Shaping a nanobody against an antibiotic biosynthesis monooxygenase

The target was an antibiotic biosynthesis monooxygenase from Actinomycetota, with this sequence: MHTVIVTLKAQPGKGQVIVDALAASLPDTRAYAGCKLVETYVDEDDPDTIILWEKWDERASQGTYMAWRGTQTPSPELAGALAAAPTFVHYTLKPGV

The binder began as this 123-residue nanobody: QVQLVESGGGLVQAGGSLRLSCAASGFISNIFQAGWYRQAPGKEREFVAAIEVSVDMTYYADSVKGRFTISRDNAKNTVYLQMNSLKPEDTAVYYCAVLVLYSPSSGWLSTYWGQGTQVTVSS

Computed backbone of the complex, before any changes:
Amino acid sequence: MHTVIVTLKAQPGKGQVIVDALAASLPDTRAYAGCKLVETYVDEDDPDTIILWEKWDERASQGTYMAWRGTQTPSPELAGALAAAPTFVHYTLKPGV
Amino acid sequence: QVQLVESGGGLVQAGGSLRLSCAASGFISNIFQAGWYRQAPGKEREFVAAIEVSVDMTYYADSVKGRFTISRDNAKNTVYLQMNSLKPEDTAVYYCAVLVLYSPSSGWLSTYWGQGTQVTVSS
């Protein structure tokens, strides 16, 4: 089981546009081979900062998903609302901590 | 403006090998993956192989694992696909692609595509 945290920074006042665009696109993400969980969180102190908490069977599953996403039509709503490139951070679970 | 130019395609007998090259010109920032896709007549374009640029991790479609190898030469801005043990079902136009995470003009997960190079595998 592999964890990815994706951070999206919205342009000022456009956090909800990001959330709405994700609601439209994440069903395809959840259906992709090796995806086990995707949850969306909004920073309580900054509604223009959004994270995705993702669980995948392995890191390569997420990498292959991104390659597949590259063959799909991009979301113009998401692109128009972002302030910067999303960041992807990959984590190792530490059992017993 | 970014241009991607593929080379190395051709006709080969089943069991043979080819090496594809993709040279990039122009400036691309925020590259997430560089890779290869293919499209056979009457089919949708499908993923073949990619490199995640920041960590040099490679990804392969199940249909090509163990037969194809993707590699990169950063000094030459070139990506390679070594195709071994070729089968008739590998016949397709092969496209080089660069995936960027964000572009103001193209949006989220924007892809730059090459013109394609034909690979034909005869039985």
């Amino acid at each position: 089981m592999h964890t990815v945290i994706v951070t999206l920074k919205a342009q000022p006042g456009k956090g909800q546009v990001i959330v709405d665009a994700l609601a439209a696109s994440l069903p395809d993400t959840r259906a992709y081979a090796g995806c086990k969980l995707v949850e969306t969180y909004v920073d309580e102190d900054d509604p223009d900062t959004i994270i995705l908490w993702e669980k995948w069977d392995e890191r390569a599953s997420q990498g292959t998903y991104m390659a597949w996403r590259g063959t799909q039509t991009p979301s113009p709503e998401l692109a128009g609302a972002l302030a910067a490139a999303p960041t992807f951070v990959h984590y190792t679970l530490k059992p017993g901590v | 403006q970014v241009q991607l130019v593929e080379s190395g395609g051709g006709l080969v007998q089943a069991g043979g090998s080819l090496r594809l090259s993709c040279a990039a010109s122009g400036f691309i920032s925020n590259i997430f993956q560089a890779g290869w896709y293919r499209q056979a007549p009457g089919k949708e374009r499908e993923f073949v192989a990619a490199i995640e640029v920041s960590v040099d991790m490679t990804y392969y479609a199940d249909s090509v694992k163990g037969r194809f190898t993707i590699s990169r030469d950063n000094a030459k801005n070139t990506v390679y696909l070594q195709m071994n043990s070729l089968k008739p079902e590998d016949t397709a136009v092969y496209y080089c692609a660069v995936l960027v995470l964000y572009s103001p003009s193209s949006g989220w997960l924007s892809t730059y595509w090459g013109q394609g190079t034909q690979v034909t595998v005869s039985s």

The site on the target ran along a helix from Arg59 to Thr71 and onto a hydrophobic patch that included Leu78, Leu82, Pro86 and Phe88. Numbering is sequential along each chain, and substitutions were always in the binder. Every structure and binding outcome was computed rather than measured. Each variant was built on, and compared with, the best design so far, which I'll call the template.

The first variant had valine in place of Phe32, tyrosine in place of Leu99 and lysine in place of Leu109. Between them, the old residues touched target Met66, Arg69 and Gly70. With these substitutions, the binder was predicted to grip far worse. No reliable pose emerged to show why.

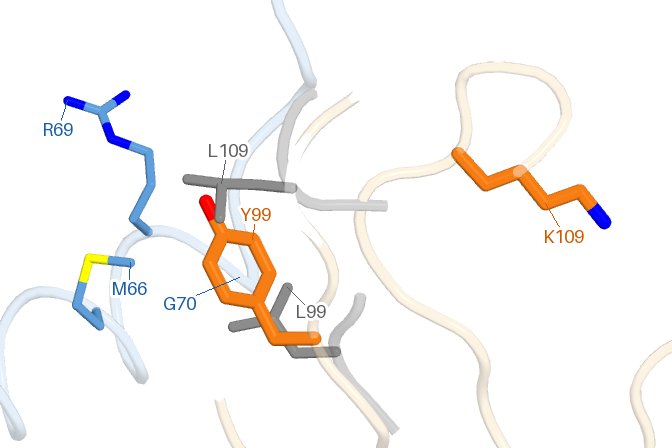
Tyr99 and Lys109 near target Met66, Arg69 and Gly70, with old side chains gray, new ones orange and target residues blue. Dashes in these pictures mark polar contacts in a single prediction; a bond that most other predictions lack is treated as absent in the text.

Next came tyrosine in place of Phe32, which touched target Met66, and leucine in place of Tyr59, which touched target Ala60 and Gly63. Affinity was estimated to be higher, and this became the template. Leu59 kept those contacts, while Tyr32 added packing against target Phe88 and a hydrogen bond to target Gln62. The new hydroxyl plausibly helped, though neither substitution was tested alone.

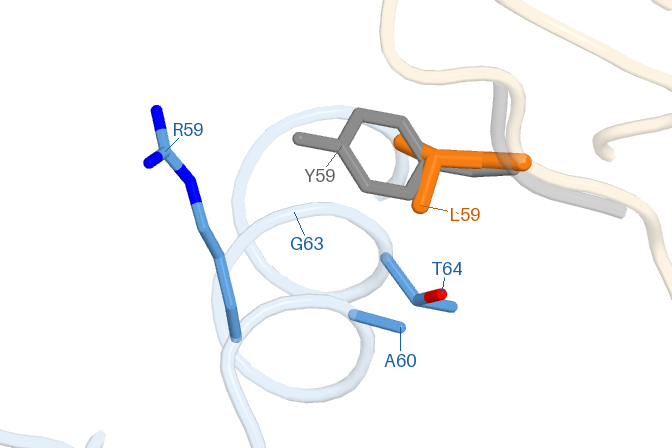
Leu59 near target Arg59, Ala60, Gly63 and Thr64.

Isoleucine went in place of Val55, which rested against target Arg59. As I read the prediction, this was a non-event for binding. The larger side chain simply made the same contact.

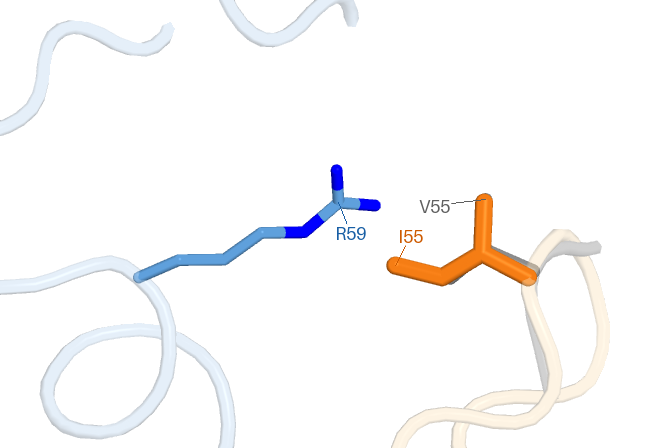
Ile55 beside target Arg59.

Let's talk about glycine in place of Asp56, tyrosine in place of Leu59 and lysine in place of Leu99. Asp56 had no stable partner, Leu59 touched target Ala60 and Gly63, and Leu99 touched target Met66 and Gly70. The combination badly hurt predicted binding. The pose was uncertain, so I can only suspect that a charge at 99 suited that nonpolar surface poorly.

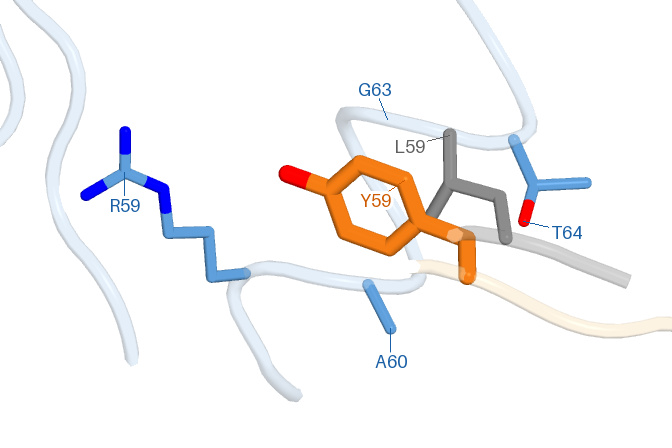
Tyr59 near target Arg59, Ala60, Gly63 and Thr64.

In CDR3, lysine went in place of Trp108, which covered target Leu78, Leu82 and Pro86. The prediction classed this as strongly affinity-reducing. Lysine found no lasting contact, suggesting that this greasy patch needed a nonpolar cover.

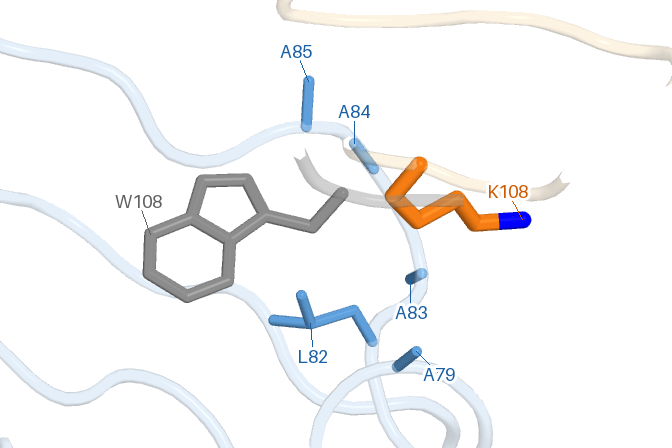
Lys108 near target Ala79, Leu82, Ala83, Ala84 and Ala85, with the old binder overlaid on the new pose.

Then came serine in place of Tyr32 and phenylalanine in place of Leu101. Both old residues touched target Phe88, and Tyr32 also reached target Gln62 and Met66. This binder was modelled as gripping worse. Ser32 lost those contacts, the pose shifted, and binder Gln33 and Tyr37 lost their hydrogen bonds to the target's backbone. Perhaps the ring at 32 had steadied the binder.

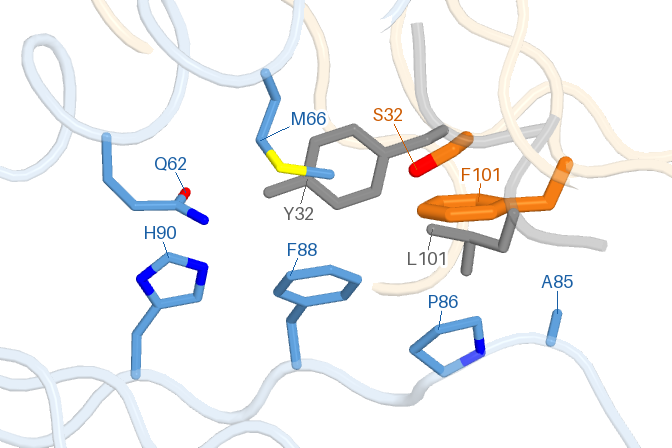
Ser32 and Phe101 near target Gln62, Met66, Ala85, Pro86, Phe88 and His90.

Another variant had proline in place of Glu52, phenylalanine in place of Tyr102 and aspartate in place of Ser106. Glu52 formed a salt bridge with target Arg59, Tyr102 touched target Leu82 and Ala85, and Ser106 grazed target Pro74 and Ala79. Estimated affinity fell below the template's. Phe102 kept its packing, but Pro52 and Asp106 held nothing, making the lost salt bridge my main suspect.

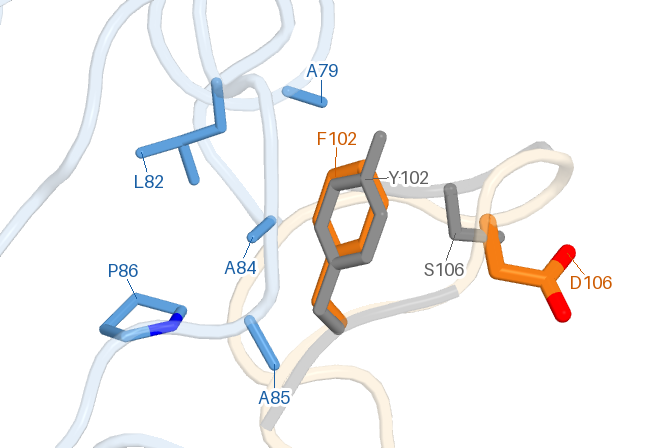
Phe102 and Asp106 near target Ala79, Leu82, Ala84, Ala85 and Pro86.

Methionine in place of Tyr102 changed the residue lying against target Leu82 and Ala85. To my eye, predicted binding was unmoved. Methionine kept both contacts and reached target Ala84, so the ring seemed dispensable.

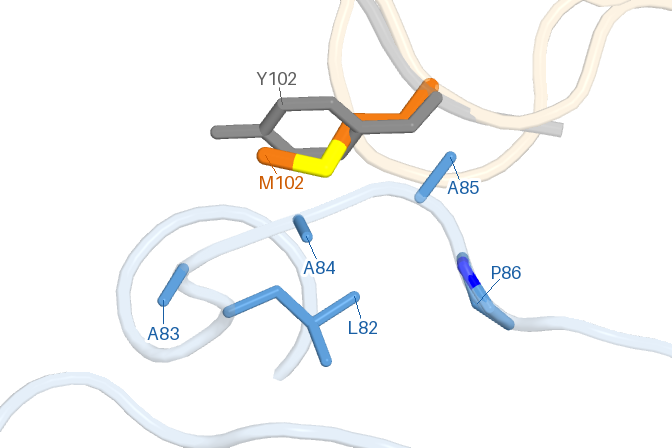
Met102 near target Leu82 through Pro86.

Now consider tryptophan in place of Tyr32, the partner of target Gln62, Met66 and Phe88, with glutamate in place of Leu101, also against Phe88. They left computed binding about the same. Trp32 kept the packing without the hydrogen bond, and Glu101 lost contact. Binder Trp108 now reached target Phe88, possibly compensating.

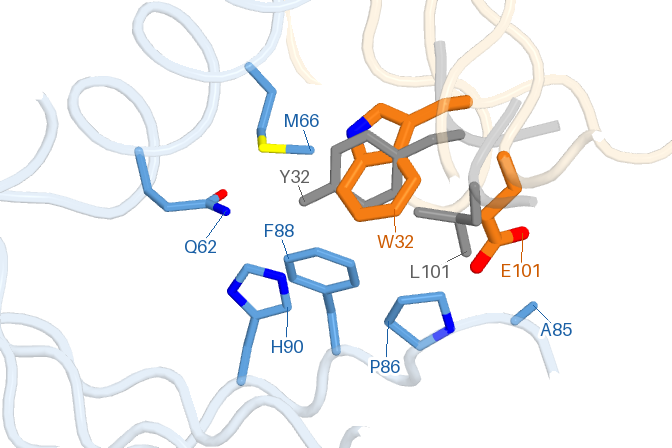
Trp32 and Glu101 near target Gln62, Met66, Ala85, Pro86, Phe88 and His90.

In CDR1, isoleucine went in place of Ala34, which had no regular contact with the target. This was classed as affinity-enhancing in the model and became the template. Ile34 made no contact either. Binder Phe47 gained target Thr64 and binder Trp108 gained target Phe88, but other packing was lost, so the contacts didn't clearly explain the gain.

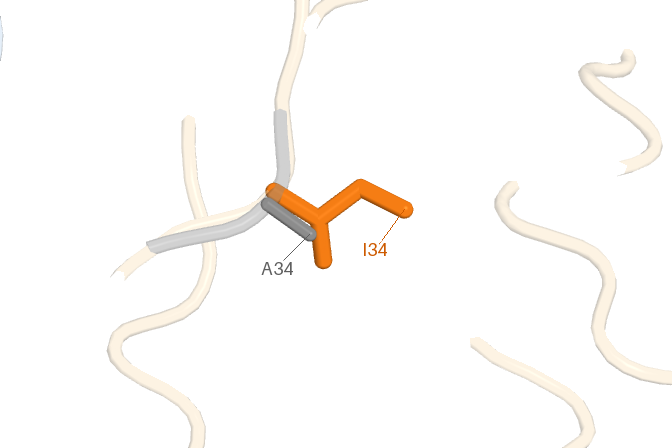
Ile34, with no target residue close enough to draw.

Phenylalanine then went alone in place of Leu101, against target Phe88. With it, the binder was expected to grip about the same. The ring also reached target Met66, apparently to little effect.

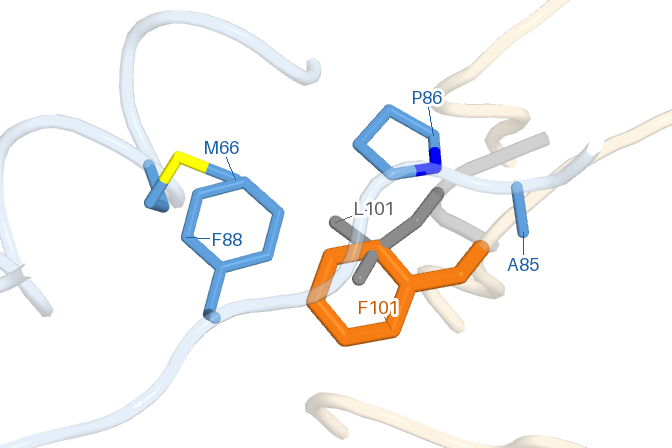
Phe101 near target Met66, Ala85, Pro86 and Phe88.

The next variant had glycine in place of Tyr102, tyrosine in place of Trp108 and glycine in place of Ser110. Tyr102 touched target Leu82, Ala84 and Ala85, Trp108 covered the hydrophobic patch, and Ser110 had no partner. Estimated affinity rose, and all three entered the template. Gly102 only skimmed the surface, while Tyr108 gave up target Phe88 and reached target Leu8. Binder Tyr32 picked up Phe88 and hydrogen-bonded to target His90. The slimmer loop may have settled better, but no single substitution could take the credit.

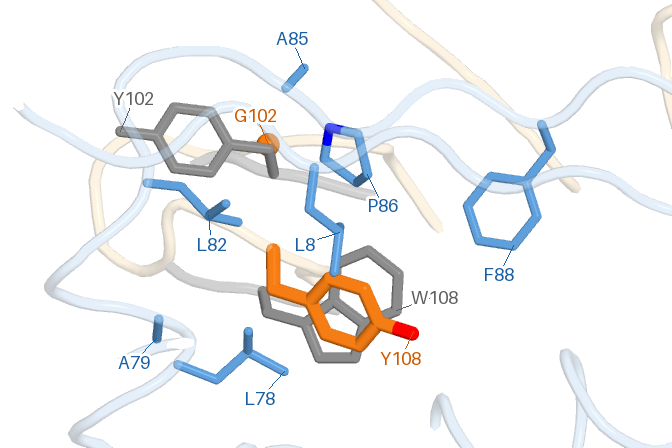
Tyr108 and Gly102 near target Leu8, Leu78, Leu82, Ala85, Pro86 and Phe88.

Then came serine in place of Gln33, glutamine in place of Glu52 and arginine in place of Tyr108. The old residues had, respectively, hydrogen-bonded to the backbone of target Gly63, paired with target Arg59 and covered the patch. I read the prediction as a large loss for binding. Ser33 and Arg108 lost contact and Gln52 merely brushed the helix, so several anchors probably failed together.

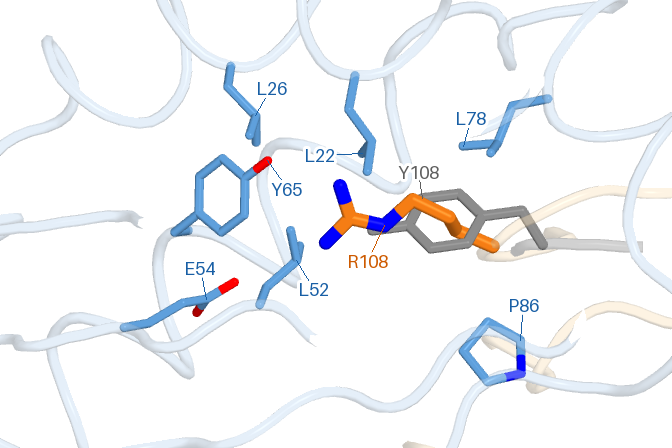
Arg108 with target Leu22, Leu26, Leu52, Glu54, Tyr65, Leu78 and Pro86.

Let's turn to histidine in place of Leu59, tryptophan in place of Leu99 and glutamine in place of Leu109. These leucines lined the helix at target Ala60, Gly63, Met66 and Arg69. Predicted binding suffered greatly, and no dependable pose remained. Added bulk or polarity may have spoiled the fit.

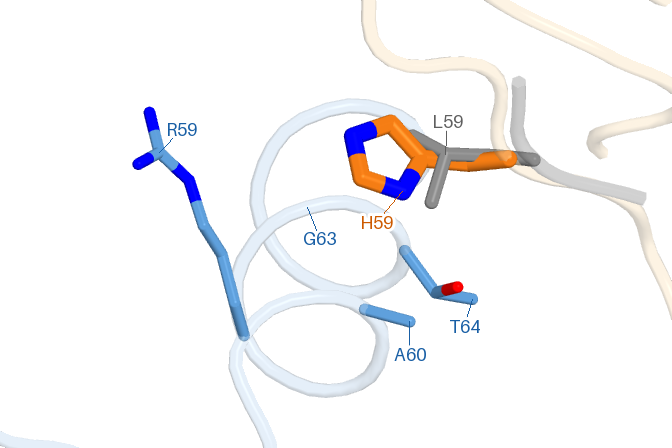
His59 near target Arg59, Ala60, Gly63 and Thr64.

Another variant had tyrosine in place of Gln33, methionine in place of Leu101 and glutamate in place of Gly107. Gln33 bonded to target Gly63, Leu101 touched target Pro86 and Phe88, and Gly107 shared a backbone hydrogen bond with target Ala79. The computed verdict was strongly affinity-reducing. Met101 kept its packing, but both bonds vanished, as did those of binder Tyr32, which likely accounted for the loss.

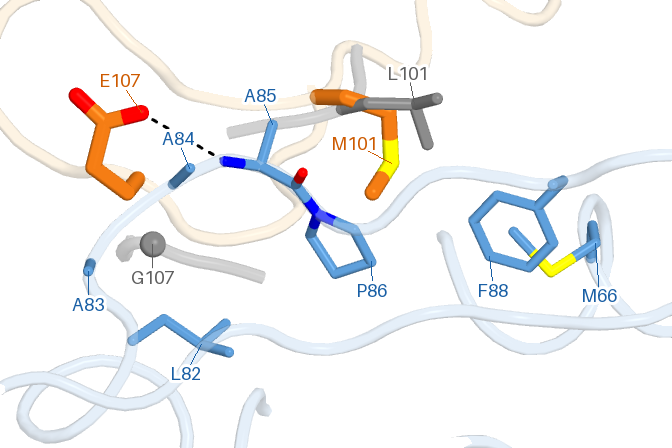
Glu107 and Met101 near target Met66, Leu82 through Pro86, and Phe88.

Glycines went in place of Ser105, which had no partner, and Ser106, which grazed target Pro74 and Ala79. With both, predicted grip stayed about the same. Neither glycine made firm contact. Binder Gly107 lost its backbone bond, perhaps offset by binder Tyr108 reaching target Phe88.

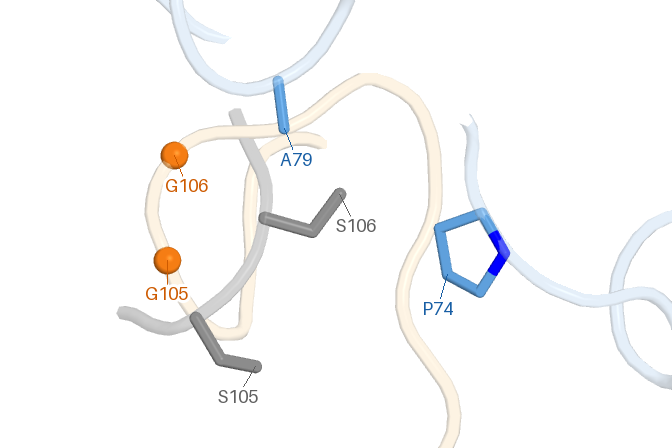
Gly105 and Gly106 near target Pro74 and Ala79.

Threonine went in place of Ile28, which sat outside the interface. Affinity was estimated to be close to the template's. Thr28 also stayed clear, and binder Tyr32 lost its bond to target His90, suggesting that bond mattered little.

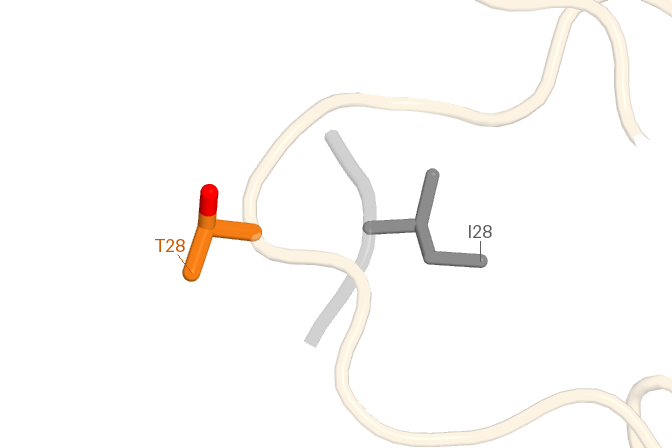
Thr28, with no target residue close enough to draw.

Then came isoleucine in place of Leu99, which touched target Met66, and proline in place of Gly107, which bonded to target Ala79. As I see it, this was a loss for predicted binding. Both new residues packed against the target, but the Ala79 bond disappeared, along with hydrogen bonds from binder Tyr32, Gln33 and Tyr37 to the helix. Proline's rigidity and missing amide hydrogen, or isoleucine's branching, may have unsettled the fit.

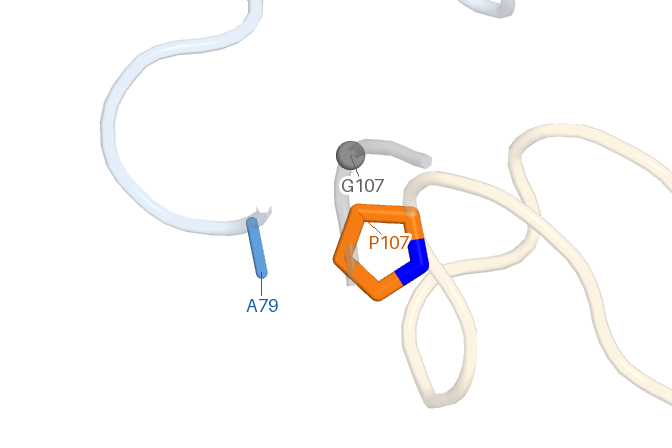
Pro107 beside target Ala79.

The best design therefore carried Tyr32, Ile34, Leu59, Gly102, Tyr108 and Gly110, and was predicted to bind far better than the start, with a confidently modelled interface. Its sequence was: QVQLVESGGGLVQAGGSLRLSCAASGFISNIYQIGWYRQAPGKEREFVAAIEVSVDMTLYADSVKGRFTISRDNAKNTVYLQMNSLKPEDTAVYYCAVLVLGSPSSGYLGTYWGQGTQVTVSS

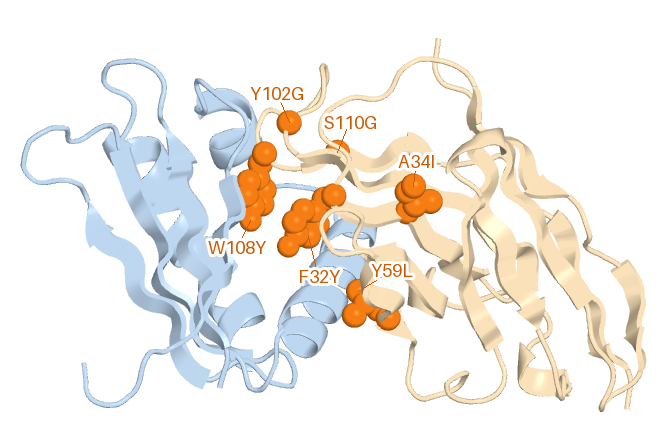
The final complex, with the target pale blue, the binder pale orange and side chains that differ from the start as orange spheres.

So what did this target want? The predictions favored aromatic rings at two binder positions: 108, over target Leu78, Leu82 and Pro86, and 32, against target Met66, where tyrosine could also bond to target Gln62. Along the helix, they favored binder Gln33, Tyr37 and Thr111 bonding to the backbone, binder Glu52 pairing with target Arg59, and leucines at binder positions 59, 99 and 109, though none of these was tested alone. Isoleucine at binder position 34 helped without touching the target, while 28, 55, 101, 102, 105 and 106 tolerated change.

The clearest thing to avoid was a positive charge at binder position 108. Every variant that replaced the binder's Gln33, Glu52, Leu99, Gly107 or Leu109 also lost predicted affinity, always alongside other substitutions, so the predictions favored leaving those in place.